The starting design is a 64-residue minibinder of three helices, modelled against a mostly helical surface of a SWIM-type domain-containing protein from Mortierellaceae.

Target sequence: MSQPHLPYTPRAVDALQALLNSVAEAGEFTDDYIMVLTTLCGQFGDLENTVVMGALRLLDMSDSVEKITAERSRRYLYKVRDIEMENMFYVCRPSQRYCSCGKFLQVLSSDAIVCEHVLAAQLTGALGALKESVVSDKDFLEHS

Starting binder: PSPGIIRLFKAMKKYIKNDETFKALKRMVDNTKTVEEAKRVLYENRDELIDLLLLRLENMKKQQ

Computed backbone of the complex, before any changes:
Amino acid sequence: MSQPHLPYTPRAVDALQALLNSVAEAGEFTDDYIMVLTTLCGQFGDLENTVVMGALRLLDMSDSVEKITAERSRRYLYKVRDIEMENMFYVCRPSQRYCSCGKFLQVLSSDAIVCEHVLAAQLTGALGALKESVVSDKDFLEHS
Amino acid sequence: PSPGIIRLFKAMKKYIKNDETFKALKRMVDNTKTVEEAKRVLYENRDELIDLLLLRLENMKKQQ
Repeated sequence: MSQPHLPYTPRAVDALQALLNSVAEAGEFTDDYIMVLTTLCGQFGDLENTVVMGALRLLDMSDSVEKITAERSRRYLYKVRDIEMENMFYVCRPSQRYCSCGKFLQVLSSDAIVCEHVLAAQLTGALGALKESVVSDKDFLEHS
Repeated sequence: PSPGIIRLFKAMKKYIKNDETFKALKRMVDNTKTVEEAKRVLYENRDELIDLLLLRLENMKKQQ
């Protein structure tokens, strides 16, 4: 008997994007937005709010999210710091719903809508608070 | 605890009795016995929850 996967719904991804657009327009991530986000993540089974808590802890850190863009190809990614390990970071590509943390397998199988690292990168971007760097295409590969 | 975690607890305390979207989520899972049952119930009702969330977002934009 196959294990049922809860397929992600395009509507949930669209709702997350609508939330992020609204945060960007408001210019602030208010408690109302936190509760909408908590409910959306809870819909995917995060009943302990671990994703939202992780993202909020990252938002409290200075320079926790950096956007790195390759000069010529214009490809980009985000580097997101680990909460606890000072020299540990994760590579995130939100358009591919990818993060180098182990939780991206849960996102691909629709057991989660987003991990805390991708979420923090998206929120930091929506708030206009990204640290941004442009690097050579050669150096970009080393960040990948 | 970090400022963001304090905000989450305050938001949950504020909305635990008053937010129709949060109350709907909680009502659906309160009667379940396992995480797997909770996930299934939430998936089965996903369109209703998303409809509520989108309406909530639209109303928040009108209040700004």

The binder's first helix runs past target Asp60, Met53, Met35 and Asp31, while its second touches target Met35, Thr39 and Leu47. Its third helix reaches from target Gln43 and Arg11 across a nonpolar stretch to Tyr33. All structures and binding effects here are computed, not measured. Each swap is made in the working design, the best binder so far, and judged against it.

Q: Does p.Lys14Arg reduce binding to the target?

A: No, predicted binding holds. In the binder's first helix, Lys14 only grazes target Asp32, and Arg14 only grazes target Asp31. Both side chains offer a positive charge near these acids, and neither engages closely, which may explain the tie. The working design keeps lysine.

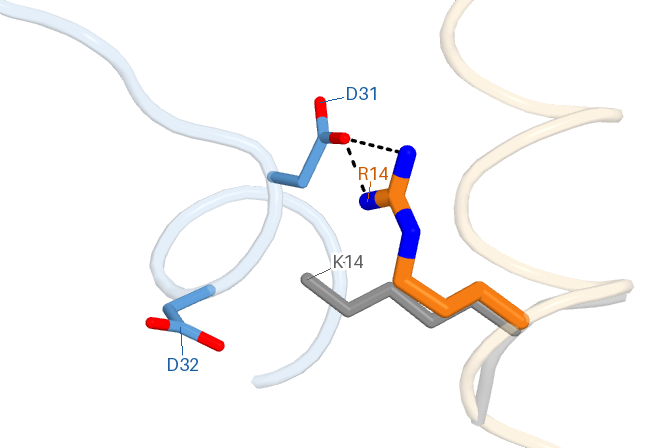
The p.Lys14Arg swap near target Asp31 and Asp32, with the old side chain gray, the new one orange and target residues blue. These views use one predicted model apiece and draw its polar contacts as dashes; the discussion ignores those that don't recur across predictions.

Q: Does p.Gly4Phe give better affinity than the working design has?

A: No, poorer predicted affinity. Binder Gly4, early in the first helix, makes a backbone hydrogen bond to target Asp60. Phenylalanine keeps it and adds packing against target Phe29, Leu56, Leu59 and Asp60. However, binder Pro3 loses target Asp60, and binder Leu8 shifts from target Met53 to Ile34 and Leu56. Fitting the ring may cost more than its contacts repay, and glycine stays.

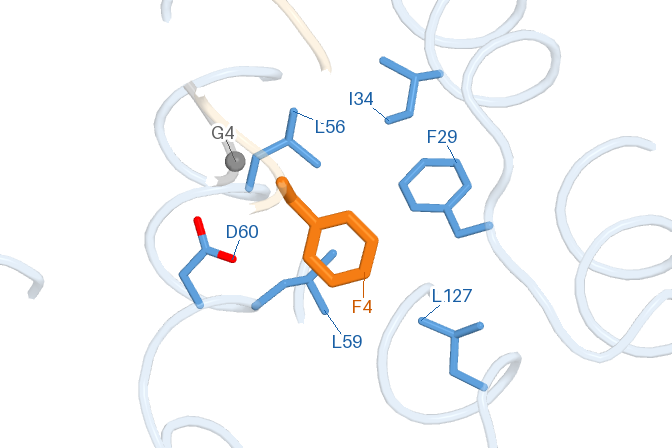
The p.Gly4Phe swap with target Phe29, Leu56, Leu59 and Asp60.

Q: Does p.Ala11Trp raise, lower or preserve binding?

A: It lowers predicted binding. Binder Ala11, midway along the first helix, rests against target Asp31 and Met35. Tryptophan reaches the same residues, but binder Met12 and Tyr15 lose their hold on target Met35, which meets binder Asp19, Thr21 and Arg56 instead. The bulky ring seems to disturb a close fit, so alanine remains.

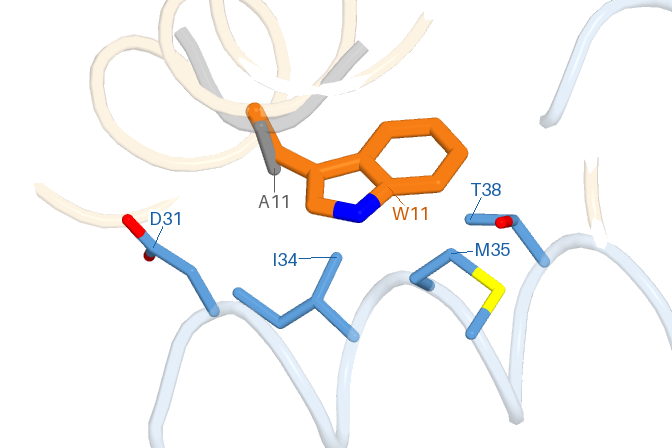
The p.Ala11Trp swap with target Asp31, Ile34, Met35 and Thr38.

Q: For binding, is p.Leu57Ala an upgrade or a downgrade?

A: A large predicted downgrade. Binder Leu57, on the third helix, nestles among target Ala18, Leu19, Tyr33 and Val36. The alanine design yields no reliable bound arrangement, so its contacts cannot be described. A methyl group is probably too small to fill this hydrophobic patch, and leucine is retained.

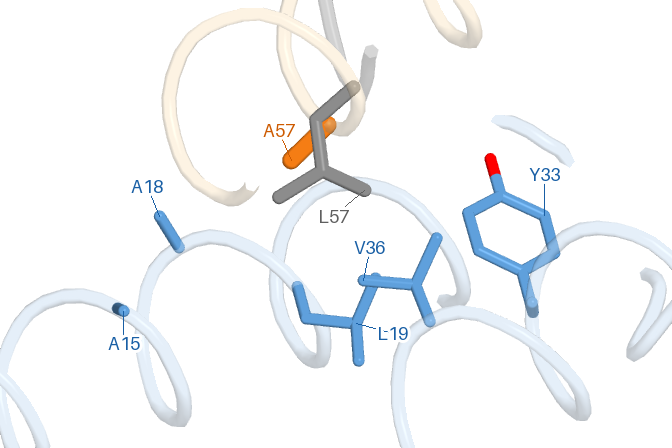
The p.Leu57Ala swap with target Ala18, Leu19, Tyr33 and Val36.

Q: Does p.Pro3Ser reduce binding?

A: Yes, it reduces predicted binding. Binder Pro3 opens the first helix and leans on target Asp60, whereas serine hydrogen-bonds to that residue. Elsewhere, binder Met12 loses target Met35 and binder Arg56 gains target Val36. Proline's rigidity may be worth more than an added hydrogen bond at the start of this helix. The swap is dropped.

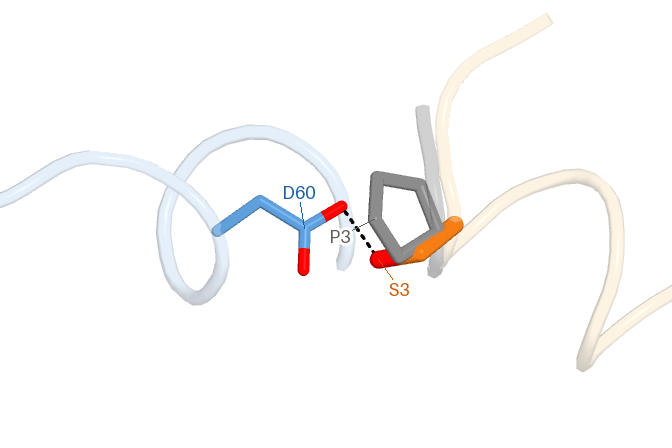
The p.Pro3Ser swap beside target Asp60.

Q: Does p.Asp51His improve on the working design's affinity?

A: No, predicted affinity is poorer. From the third helix, binder Asp51 forms a salt bridge with target Arg11. Histidine lacks the negative charge and hardly reaches that arginine, and binder Val29 also loses target Leu47. The missing charge pair is the likeliest cause, and aspartate stays.

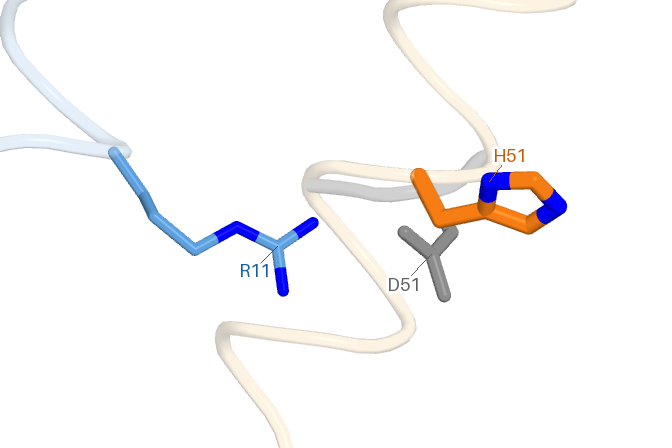
The p.Asp51His swap beside target Arg11.

Q: Is binding raised, lowered or preserved by p.Met12Arg?

A: Raised, in the prediction. Binder Met12, in the first helix, packs against target Met35, while arginine only brushes target Met35 and Asn49. Binder Tyr15 gains target Asp31, and binder Leu53 loses target Thr39. These contacts do not readily explain the gain, though a positive charge could suit a target with so many acidic residues. Arg12 joins the working design.

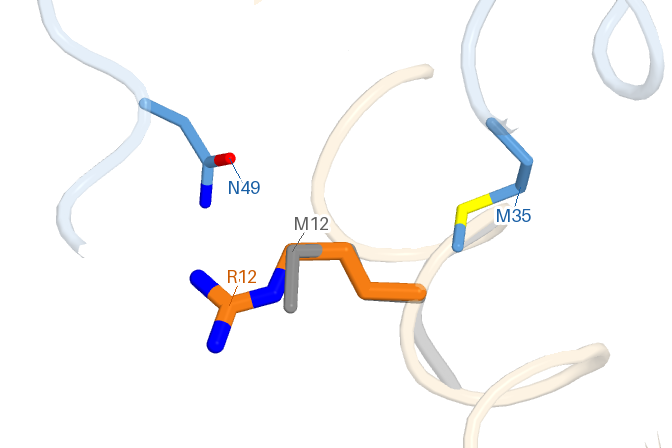
The p.Met12Arg swap with target Met35 and Asn49.

Q: Is the p.Ile5Val design an upgrade or a downgrade for binding?

A: Neither; it is a predicted sideways move. Binder Ile5, in the first helix, lies against target Met53 and Arg57, and valine does likewise. Both are branched and hydrophobic, and isoleucine's extra carbon appears to add little. The working design keeps Ile5.

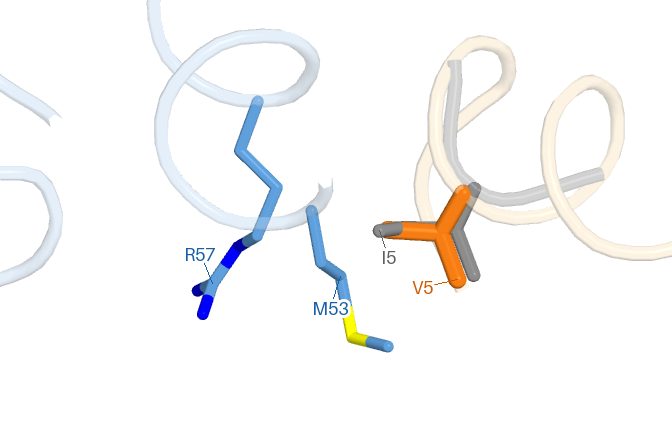
The p.Ile5Val swap with target Met53 and Arg57.

Q: Does p.Arg46Asn reduce binding?

A: Yes, predicted binding falls sharply. Binder Arg46, on the third helix, lies against target Thr9, and the shorter, neutral asparagine trades this for a hydrogen bond to target Gln43. Target Thr39 loses binder Thr21 but regains binder Leu53, and binder Lys61 pairs with target Glu25. These exchanges do not account for so large a drop. The swap is set aside.

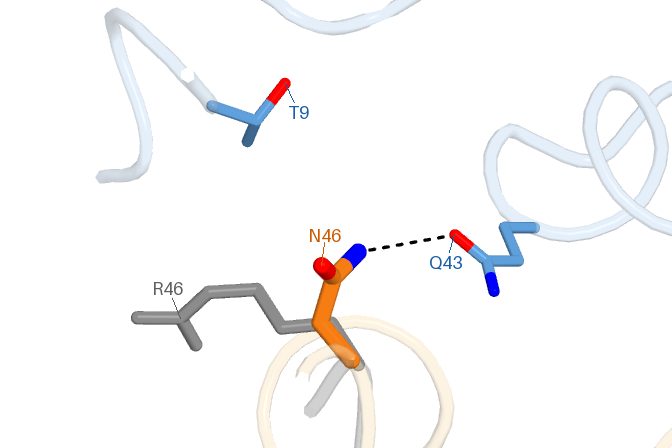
The p.Arg46Asn swap with target Thr9 and Gln43.

Q: Does p.Leu49Val give better affinity than the working design has?

A: Yes, much better predicted affinity. At binder position 49, in the third helix, leucine and valine both pack against target Gln43. The visible changes lie elsewhere: binder Leu8 leaves target Met53 for the hydrophobic Ile34, Val52 and Leu56, while binder Thr21 and Leu25 release target Thr39 and Gly42. The smaller side chain may let the helices settle into a better fit. Val49 is carried forward alongside Arg12.

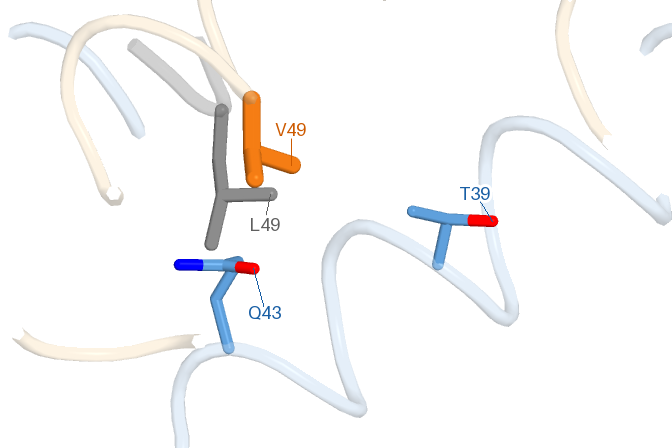
The p.Leu49Val swap with target Thr39 and Gln43.

Q: With Val49 in place, does p.Arg46Asn raise, lower or preserve binding?

A: It raises predicted binding. Binder Arg46 now rests on target Tyr8, and asparagine keeps that contact while adding the hydrogen bond to target Gln43. Binder Leu42 gains packing on target Gln43, binder Tyr15 bonds to the backbone of target Asp32, and binder Asp19 no longer sits near that like charge.

This swap fared badly with Leu49, despite also bonding to target Gln43. Valine, about a helical turn away, plausibly lets asparagine make the bond without giving up packing on the target's loop. Asn46 enters the working design.

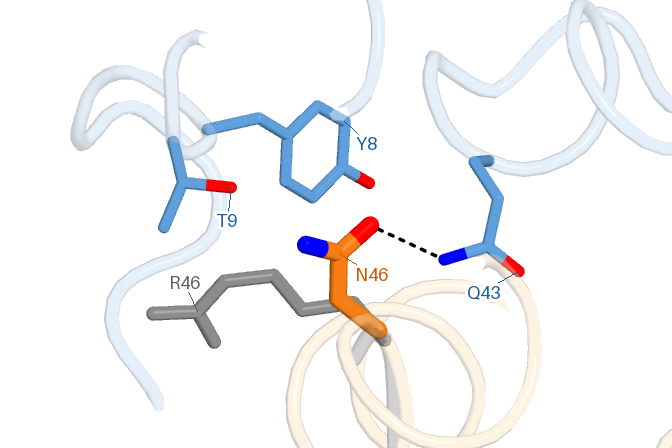
The p.Arg46Asn swap with target Tyr8, Thr9 and Gln43.

Q: For binding, is p.Leu42Phe an upgrade or a downgrade?

A: A steep predicted downgrade. Binder Leu42, in the third helix, packs against target Gln43 and makes a backbone hydrogen bond with it. Phenylalanine gives up both and meets target Phe44 instead. Binder Leu8, Lys39 and Tyr43 also lose target Val52, Gly45 and Tyr8, respectively. The ring seems too bulky to preserve the arrangement around target Gln43, so leucine stays.

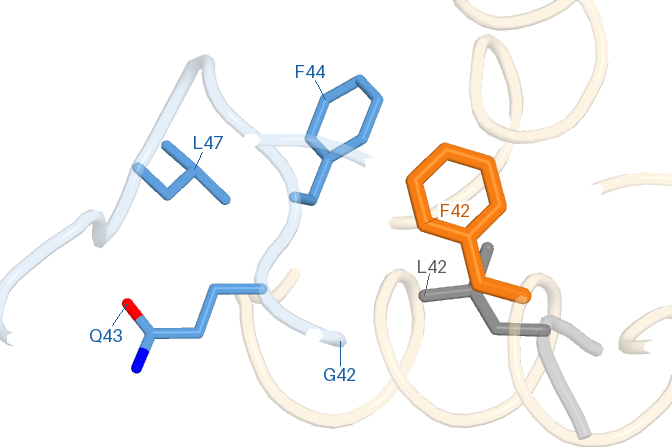
The p.Leu42Phe swap with target Gly42, Gln43, Phe44 and Leu47.

Q: Does p.Ile5Tyr reduce binding?

A: Yes, predicted binding is weaker. Tyrosine keeps the packing of binder Ile5 on target Met53 and Arg57 and adds a hydrogen bond to the latter. Yet binder Ser2 loses its bond to target Asp60, binder Arg7 leaves target Thr30, and binder Leu8 slips from target Ile34 toward Met53. Given the earlier tie with valine, this position appears to prefer a compact hydrophobic side chain. Isoleucine remains.

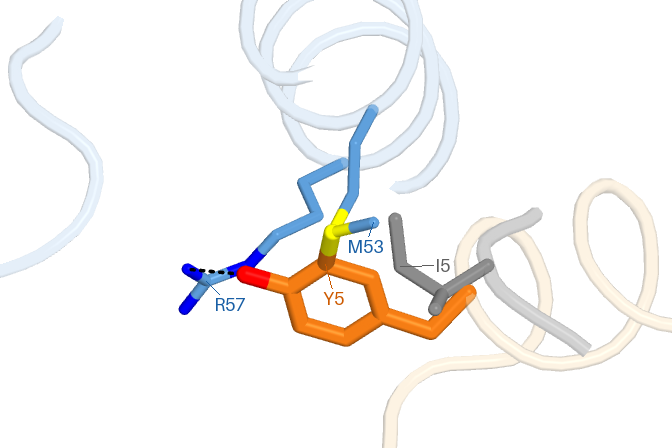
The p.Ile5Tyr swap with target Met53 and Arg57.

Q: Does p.Ile50Glu improve on the working design's affinity?

A: No, predicted affinity is far poorer. Binder Ile50, on the third helix, packs against target Arg11 and Ala12. With glutamate, no dependable model of the complex emerges. Although an acid could in principle pair with the arginine, it probably places a charge where nonpolar packing is needed. The swap is not kept.

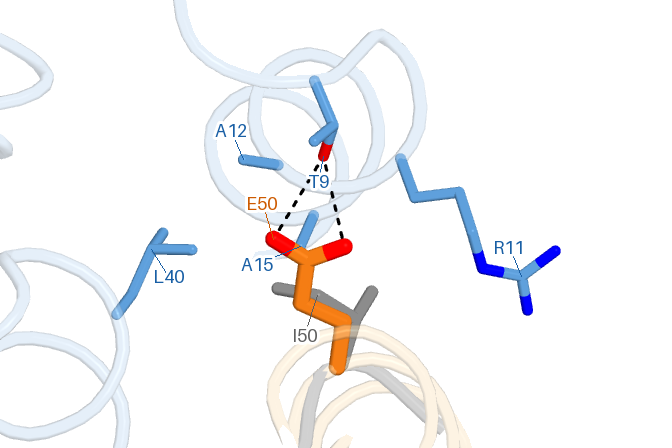
The p.Ile50Glu swap with target Arg11, Ala12, Ala15 and Leu40.

Q: Is binding raised, lowered or preserved by p.Val35Phe?

A: Lowered considerably, in the prediction. Binder Val35, early in the third helix, scarcely meets target Leu47, while phenylalanine presses against target Gly45 and Leu47. Amid some gains elsewhere, binder Leu8 trades target Ile34 and Val52 for Met53, and binder Arg7 loses target Thr30. Bulk against this target loop may unseat the binder's first helix. Valine stays.

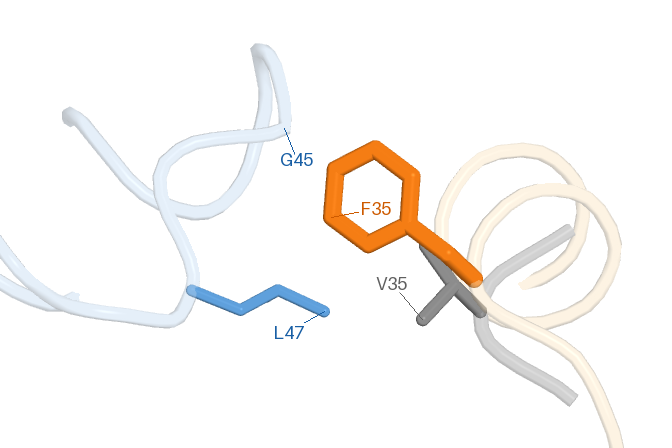
The p.Val35Phe swap with target Gly45 and Leu47.

Q: Is the p.Ala11Tyr design an upgrade or a downgrade for binding?

A: A large predicted downgrade. Binder Ala11 sits against target Asp31, whereas tyrosine reaches target Ile34, Met35 and Thr38, hydrogen-bonding to the threonine. New contacts form at target Met53 and Leu47, but binder Pro3, Leu8 and Arg12 lose target Asp60, Ile34 and Met35, respectively. As with tryptophan, a large ring seems to crowd this spot, and alanine is retained.

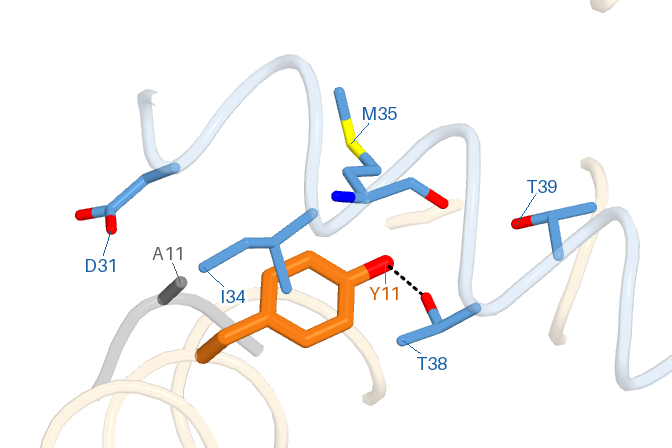
The p.Ala11Tyr swap with target Asp31, Ile34, Met35 and Thr38.

The best design overall carries p.Met12Arg, p.Leu49Val and p.Arg46Asn. It is predicted to bind far better than the starting design, and its interface is modelled with confidence.

Final binder: PSPGIIRLFKARKKYIKNDETFKALKRMVDNTKTVEEAKRVLYENNDEVIDLLLLRLENMKKQQ

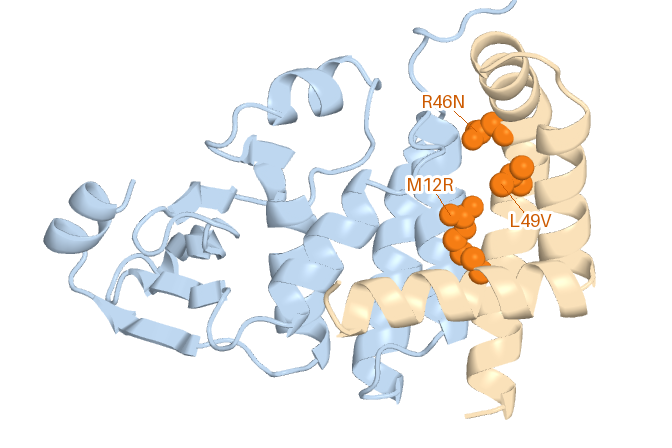
The final complex, with the target pale blue, the binder pale orange and the side chains that differ from the start as orange spheres.

For this target, the predictions favor a third helix with hydrophobic Ile50 against target Arg11 and Ala12, Leu57 against target Ala18, Leu19, Tyr33 and Val36, and acidic Asp51 paired with target Arg11. Around target Gln43, they favor binder Leu42, the smaller Val49 and, only alongside that valine, hydrogen-bonding Asn46.

In the binder's first helix, they favor Pro3 and Gly4 by target Asp60, a compact branched residue at position 5, a small one at 11 and arginine at 12, with lysine or arginine at 14. The best model also seats binder Leu8 among target Ile34, Val52 and Leu56, though that position was never varied.

The predictions argue against shrinking binder Leu57 to alanine, putting an acid at position 50 or removing the one at 51. They also disfavor the aromatic rings tried at binder positions 4, 5, 11, 35 and 42, even where those rings add contacts of their own.